# Tuning a minibinder against a Chloroflexota four-helix bundle

The target was a four-helix bundle protein from Chloroflexota.

Target sequence: MNDQTAGQNTDAGIEGLLVWRKAIDLAVYLCHDVLPTFPDYERYALANQLRRSVQSVPANIAEGYGRFYYQEAVRFCYIARGSLEETRTHLVLASRLGYINTDVFQQLDRHAVEIRSLLNGYISFLKRSKRGINEPGSTINEPSGFYSTDSLEDLDESSLPQNSEPIDSELDSE

Starting binder: MSDEERERQERIVRRFSAEAMRAVLRRSPNASAVTEAELERIGDAGMRAFRDDGASAAQVLIDVMDELQRRLDEH

The two are predicted to dock like this:
Amino acid sequence: MNDQTAGQNTDAGIEGLLVWRKAIDLAVYLCHDVLPTFPDYERYALANQLRRSVQSVPANIAEGYGRFYYQEAVRFCYIARGSLEETRTHLVLASRLGYINTDVFQQLDRHAVEIRSLLNGYISFLKRSKRGINEPGSTINEPSGFYSTDSLEDLDESSLPQNSEPIDSELDSE
Amino acid sequence: MSDEERERQERIVRRFSAEAMRAVLRRSPNASAVTEAELERIGDAGMRAFRDDGASAAQVLIDVMDELQRRLDEH
Repeated sequence: MNDQTAGQNTDAGIEGLLVWRKAIDLAVYLCHDVLPTFPDYERYALANQLRRSVQSVPANIAEGYGRFYYQEAVRFCYIARGSLEETRTHLVLASRLGYINTDVFQQLDRHAVEIRSLLNGYISFLKRSKRGINEPGSTINEPSGFYSTDSLEDLDESSLPQNSEPIDSELDSE
Repeated sequence: MSDEERERQERIVRRFSAEAMRAVLRRSPNASAVTEAELERIGDAGMRAFRDDGASAAQVLIDVMDELQRRLDEH
């Protein structure tokens, strides 16, 4: 990872700010330097779709950063991650239509992959930090008994592959 | 949400809005055409939308970047 200066920073805000800065830089580059070169008939079609999806990445990171409870912050980070993948899908289409050359596409996609990696790291950090866990309402988005038997008991081997009715999903997503 | 949490959110949104506008300016050849007073007004309008009109932080960030770009394009 070429931007490994975060080793001296242990503040959750610093990690979220790094991911956000990378995401905003991608959004500005795409919207300012790339999208204006698209054909005029795409202005309100593919170019607009790309603008919306790429701007949503830093916007949702910021939305979650303002939340006190880590579960809310993680939820917004998942939304940001989805917008990032949508952006990557639109970039593939733009490349196949000839609006961006292969080198520009690969550069943009490499930046998006880097952001995804940092975002996944930030999500993991938020889950470990459990910001807000000792405040009233720290379990407001979870069913009763969430932290009693199920949440940390996801390591239970009786429900491979981590899908024992954790009362929730069956697979390795989150 | 408590008043302190709301004030914290407002400070965070204002900070991110300013950083987003700065990122737009860094890539604009017309950056000098927009004054500090204009930047402040764009940021303040975003914060009014957040506080008074129920805009999300996400919408504010998008709106301040779009408005700043629109003004840069006028020059």

All structures and effects of sequence changes were predicted computationally, not measured.

## 1. A20L

A20L, in the binder's first helix, was predicted to diminish binding sharply. The alanine had sat against target W20 and I24, and with leucine the binder could not be placed reliably. There was probably little room for more than a methyl group.

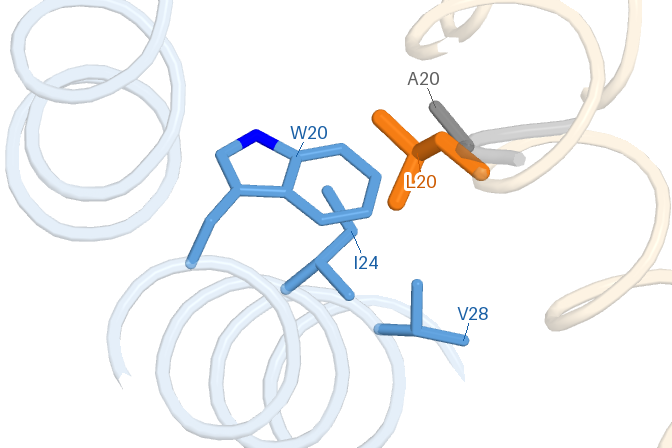
A20L overlaid on the earlier pose, with the old side chain gray, the new one orange, and target W20, I24 and V28 blue. These views use one predicted model apiece and draw its polar contacts as dashes; a bond that most other predictions lack is treated as absent in the text.

## 2. R8K and D66P

Pairing R8K in helix 1 with D66P in helix 3 was computed to be highly unfavorable. Binder R8 had hydrogen-bonded to the backbone of target G66, and binder D66 to target Q55; the variant gave no dependable complex. Proline may have disrupted the helix, though its effect could not be separated from the lysine's.

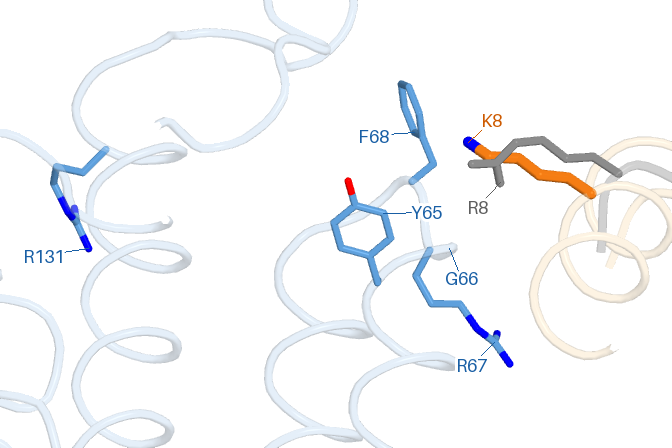
R8K near target Y65, G66, R67 and F68.

## 3. I12F and E19I

The variant carrying I12F and E19I, both in helix 1, ranked far worse than the starting design. Binder I12 had rested on target Y65 and G66, while binder E19 lay against target W20 and formed a salt bridge with R21. No convincing pose remained, perhaps because of the added bulk, the lost charge, or both.

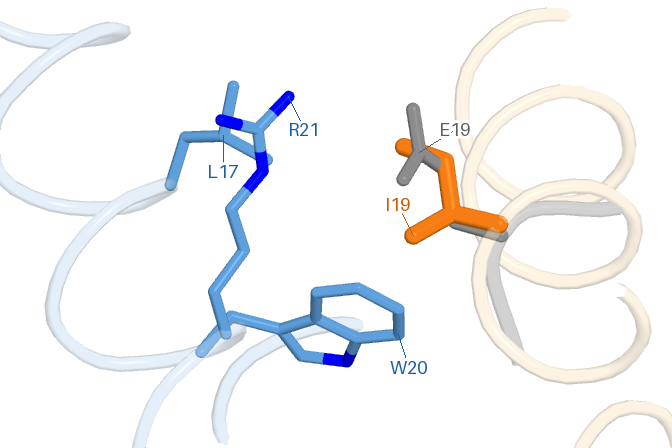
E19I overlaid on the earlier pose, beside target L17, W20 and R21.

## 4. R8H and R15F

Together, R8H and R15F in helix 1 were predicted to boost binding greatly. Histidine gave up the hydrogen bond to target G66 and only grazed that residue. At binder position 15, arginine had scarcely reached target L17, whereas phenylalanine settled against it. Covering that leucine with a hydrophobic ring was a plausible source of the gain, but neither replacement was tested alone. Both were carried forward in the best design so far.

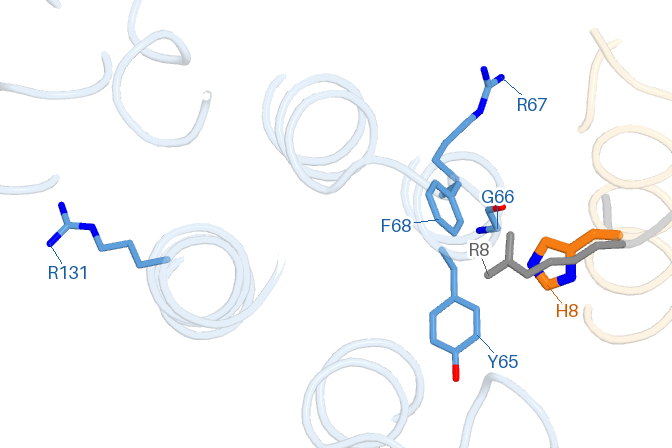
R8H with target Y65, G66, R67 and F68.

## 5. F16I

F16I, in helix 1, was predicted to be strongly deleterious. The phenylalanine had occupied a hydrophobic patch formed by target L17, W20, A62 and Y65, and isoleucine left the binder's placement uncertain. A shorter, β-branched side chain presumably could not span the same surface.

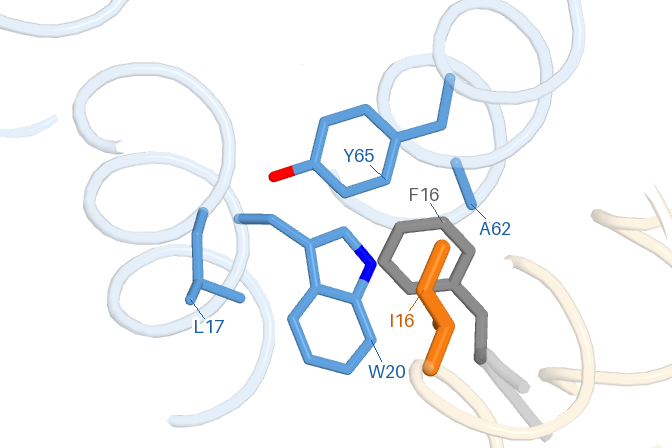
F16I among target L17, W20, A62 and Y65.

## 6. F16M

At the same position, F16M ranked worse than the best design so far. Methionine still reached target W20, A62 and Y65 but missed L17, and binder A23 lost its contact with target I24. The penalty was milder than for isoleucine, suggesting that a long, flexible side chain could partly stand in for the ring.

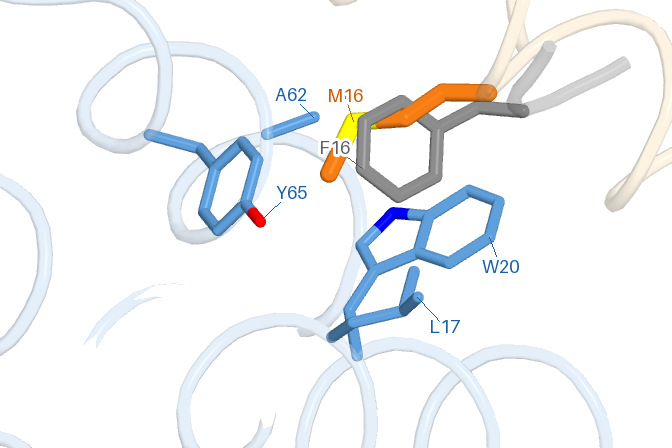
F16M with target L17, W20, A62 and Y65.

## 7. V24I

The helix 1 replacement V24I was computed to be favorable. Valine and isoleucine both lay against target V28, so the extra carbon may simply have improved a hydrophobic fit. The contacts did not clearly explain the gain, particularly as binder Q69 lost its hydrogen bond and packing with target H32. V24I joined R8H and R15F in the best design so far.

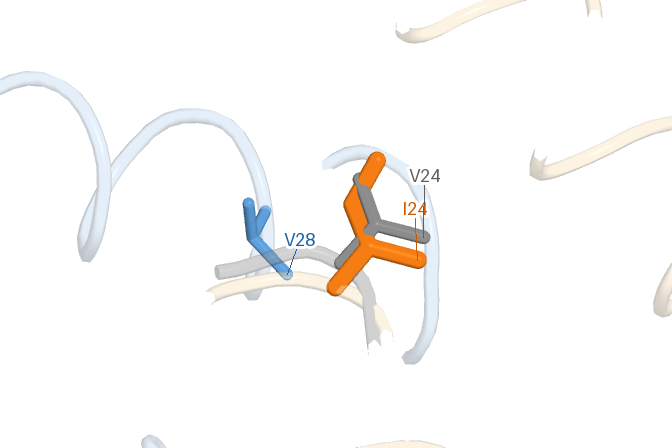
V24I beside target V28, with the old binder overlaid on the new pose.

## 8. E19L

With E19L, binding was predicted to diminish markedly. Leucine kept the glutamate's contact with target W20, but the salt bridge to target R21 disappeared and the pose shifted. The charge pair likely helped hold helix 1 in register, which a nonpolar side chain could not do.

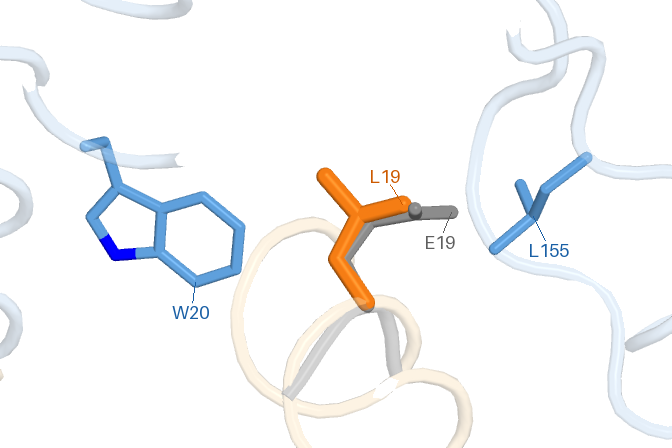
E19L with target W20 and L155, the old binder overlaid on the new pose.

## 9. L61F

In helix 3, L61F ranked far worse than the best design so far. Leucine had leaned on target A59, and phenylalanine reached W20, I24 and P58 as well. The broader contact did not account for the loss; one possibility is that the rigid ring crowded a closely fitted surface.

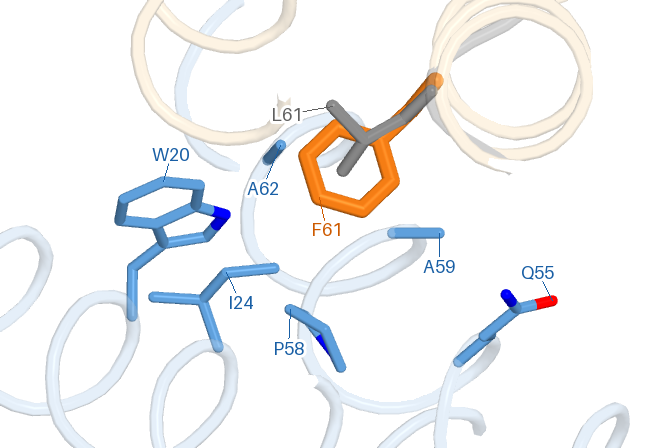
L61F among target W20, I24, P58 and A59.

## 10. F15E and L61I

Combining F15E with L61I was computed to be very unfavorable. Glutamate lost the phenylalanine's hold on target L17 and found no lasting partner. Isoleucine only brushed target A62, where leucine had engaged A59, and binder M65 came away from target Q55. Packing thinned along both helices, so either replacement could have contributed.

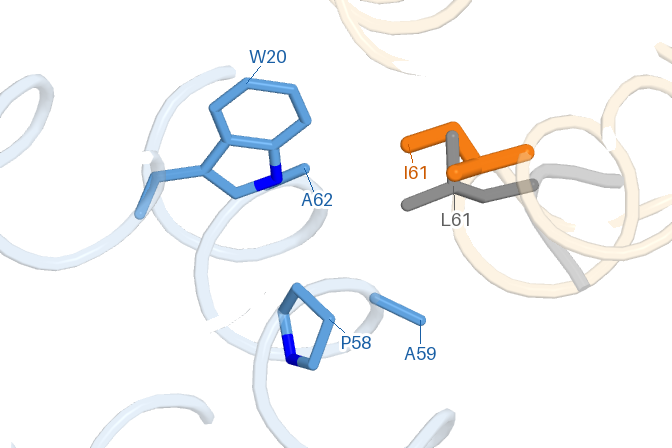
L61I near target W20, P58, A59 and A62.

## 11. E5Q and F16Y

E5Q and F16Y, made together in helix 1, were predicted to be severely deleterious. Binder E5 had only skimmed target F68, whereas binder F16 was lodged among target L17, W20, A62 and Y65. The variant had no trustworthy pose. Burying a tyrosine hydroxyl in that patch seemed the likelier cause, although it was not isolated.

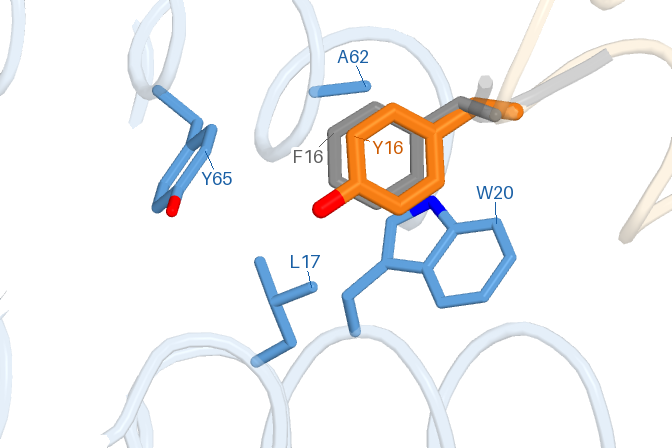
F16Y among target L17, W20, A62 and Y65.

## 12. F15E and R26E

The variant with F15E and R26E ranked far worse than the best design so far. Binder R26, in helix 1, had no persistent target partner in that design, while binder F15 covered target L17. No reliable complex emerged, plausibly because that cover was lost, though the added negative charge may also have mattered.

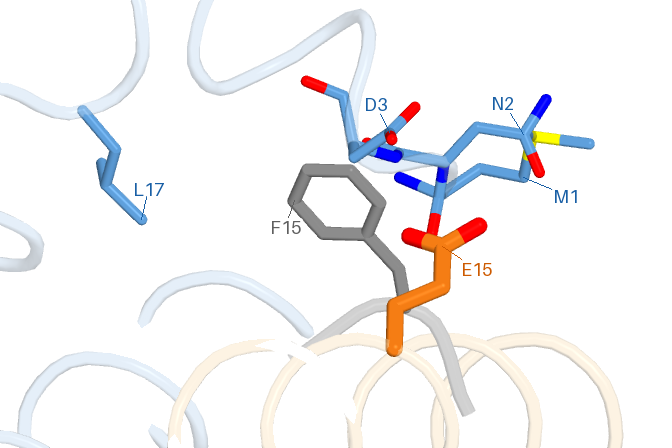
F15E with target M1, N2, D3 and L17.

## 13. F16L and L61F

F16L with L61F was predicted to diminish binding substantially. Leucine at binder position 16 retained target W20, A62 and Y65 but lost L17, while the new ring at 61 spread from target A59 onto W20, I24, P58 and A62. An aromatic group on helix 3 apparently could not replace the one on helix 1, and L61F had already been costly alone.

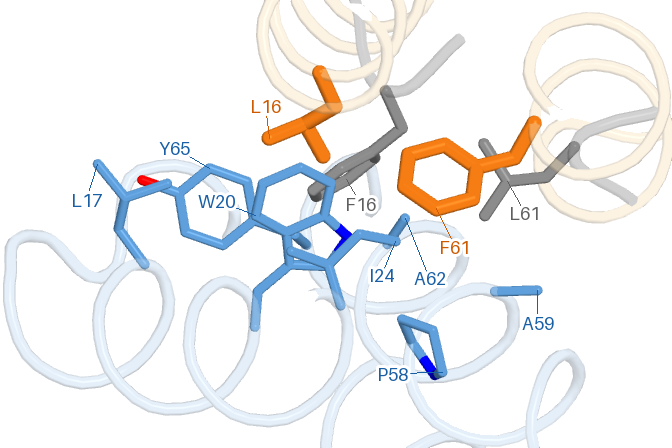
F16L and L61F with target L17, W20, I24, P58, A59, A62 and Y65.

## 14. A57G

A57G, in helix 3, was predicted to be neutral and was not kept. Glycine preserved the backbone hydrogen bond to target E63 while losing alanine's packing against it. This suggested that the methyl group contributed little.

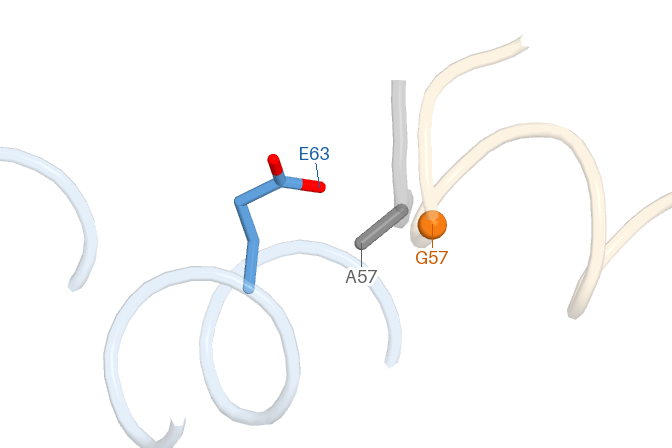
A57G beside target E63.

## 15. F15E

On its own, F15E was computed to be strongly unfavorable. Without the ring against target L17, the binder had no well-defined placement. This replacement was thus enough to cause a large loss, consistent with a carboxylate being a poor partner for leucine.

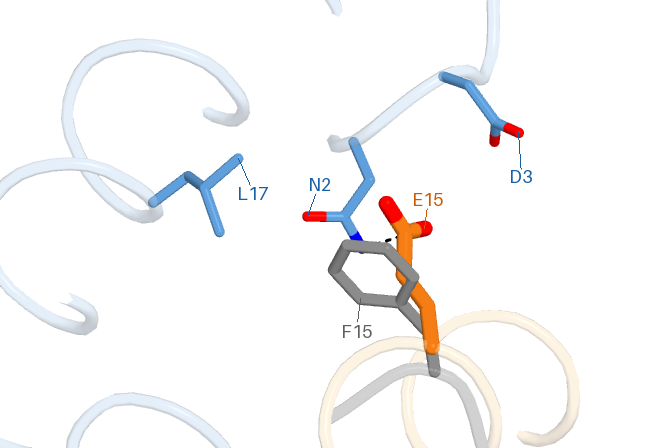
F15E near target N2, D3 and L17.

## 16. F16W and L61Y

Introducing F16W and L61Y gave a variant that ranked far worse than the best design so far. Binder F16 had fitted the patch around target W20, and binder L61 had met target A59. With both enlarged, no credible pose was found, probably because the rings overfilled the space between the proteins.

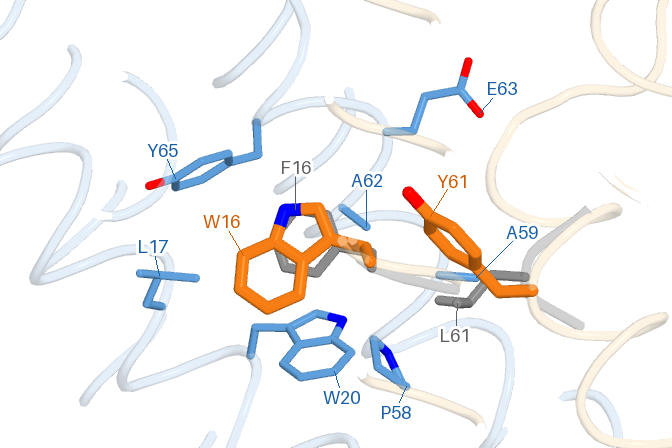
F16W and L61Y overlaid on the earlier pose, with target L17, W20, A59, A62 and Y65.

## 17. R27Y and D52E

R27Y in helix 1 and D52E in helix 2 were together predicted to be neutral, and neither was retained. Tyrosine kept the arginine's contacts with target V28 and Y29, trading the salt bridge to D33 for packing against H32. Binder position 52 made no sustained target contact with either acid. The new packing may have offset the lost charge pair.

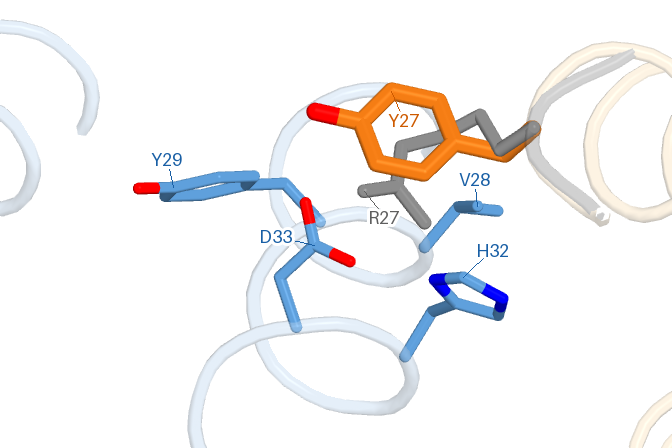
R27Y with target V28, Y29, H32 and D33, the old binder overlaid on the new pose.

## The final design and what the target wants

The best design overall carried R8H, R15F and V24I. It ranked far better than the start and had a confidently predicted interface.

Final binder: MSDEEREHQERIVRFFSAEAMRAILRRSPNASAVTEAELERIGDAGMRAFRDDGASAAQVLIDVMDELQRRLDEH

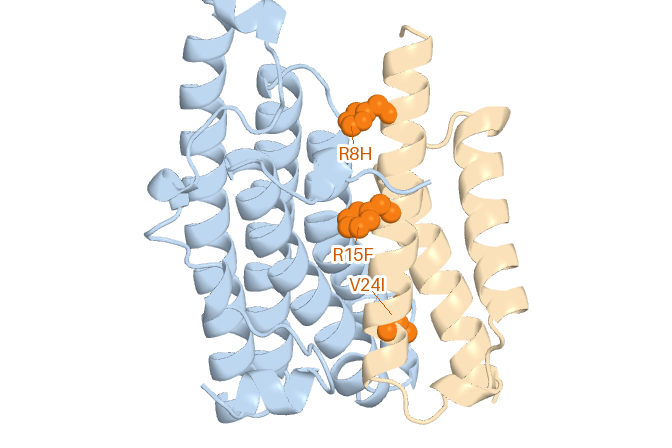
The final complex, with the target pale blue, the binder pale orange, and the side chains changed by R8H, R15F and V24I as orange spheres.

The predictions favored a closely fitted hydrophobic face on binder helix 1: phenylalanine at 15 against target L17, phenylalanine at 16 across target L17, W20, A62 and Y65, a small alanine at 20 facing target W20 and I24, and isoleucine at 24 against target V28. Alongside these, they favored glutamate at binder position 19, paired with target R21.

On helix 3, leucine was preferred at 61, over target A59. The backbone of binder A57 and A58 hydrogen-bonded to target E63, and binder I62, M65 and D66 met target Q55, though their individual contributions were not established. Binder position 57 tolerated glycine, and 27 tolerated tyrosine in the company of D52E.

The predictions argued against extra bulk at binder positions 20 and 61, an acid at 15, a nonpolar residue at 19, and replacing the phenylalanine at 16. Proline at 66 was also suspect, although it appeared only in a pair.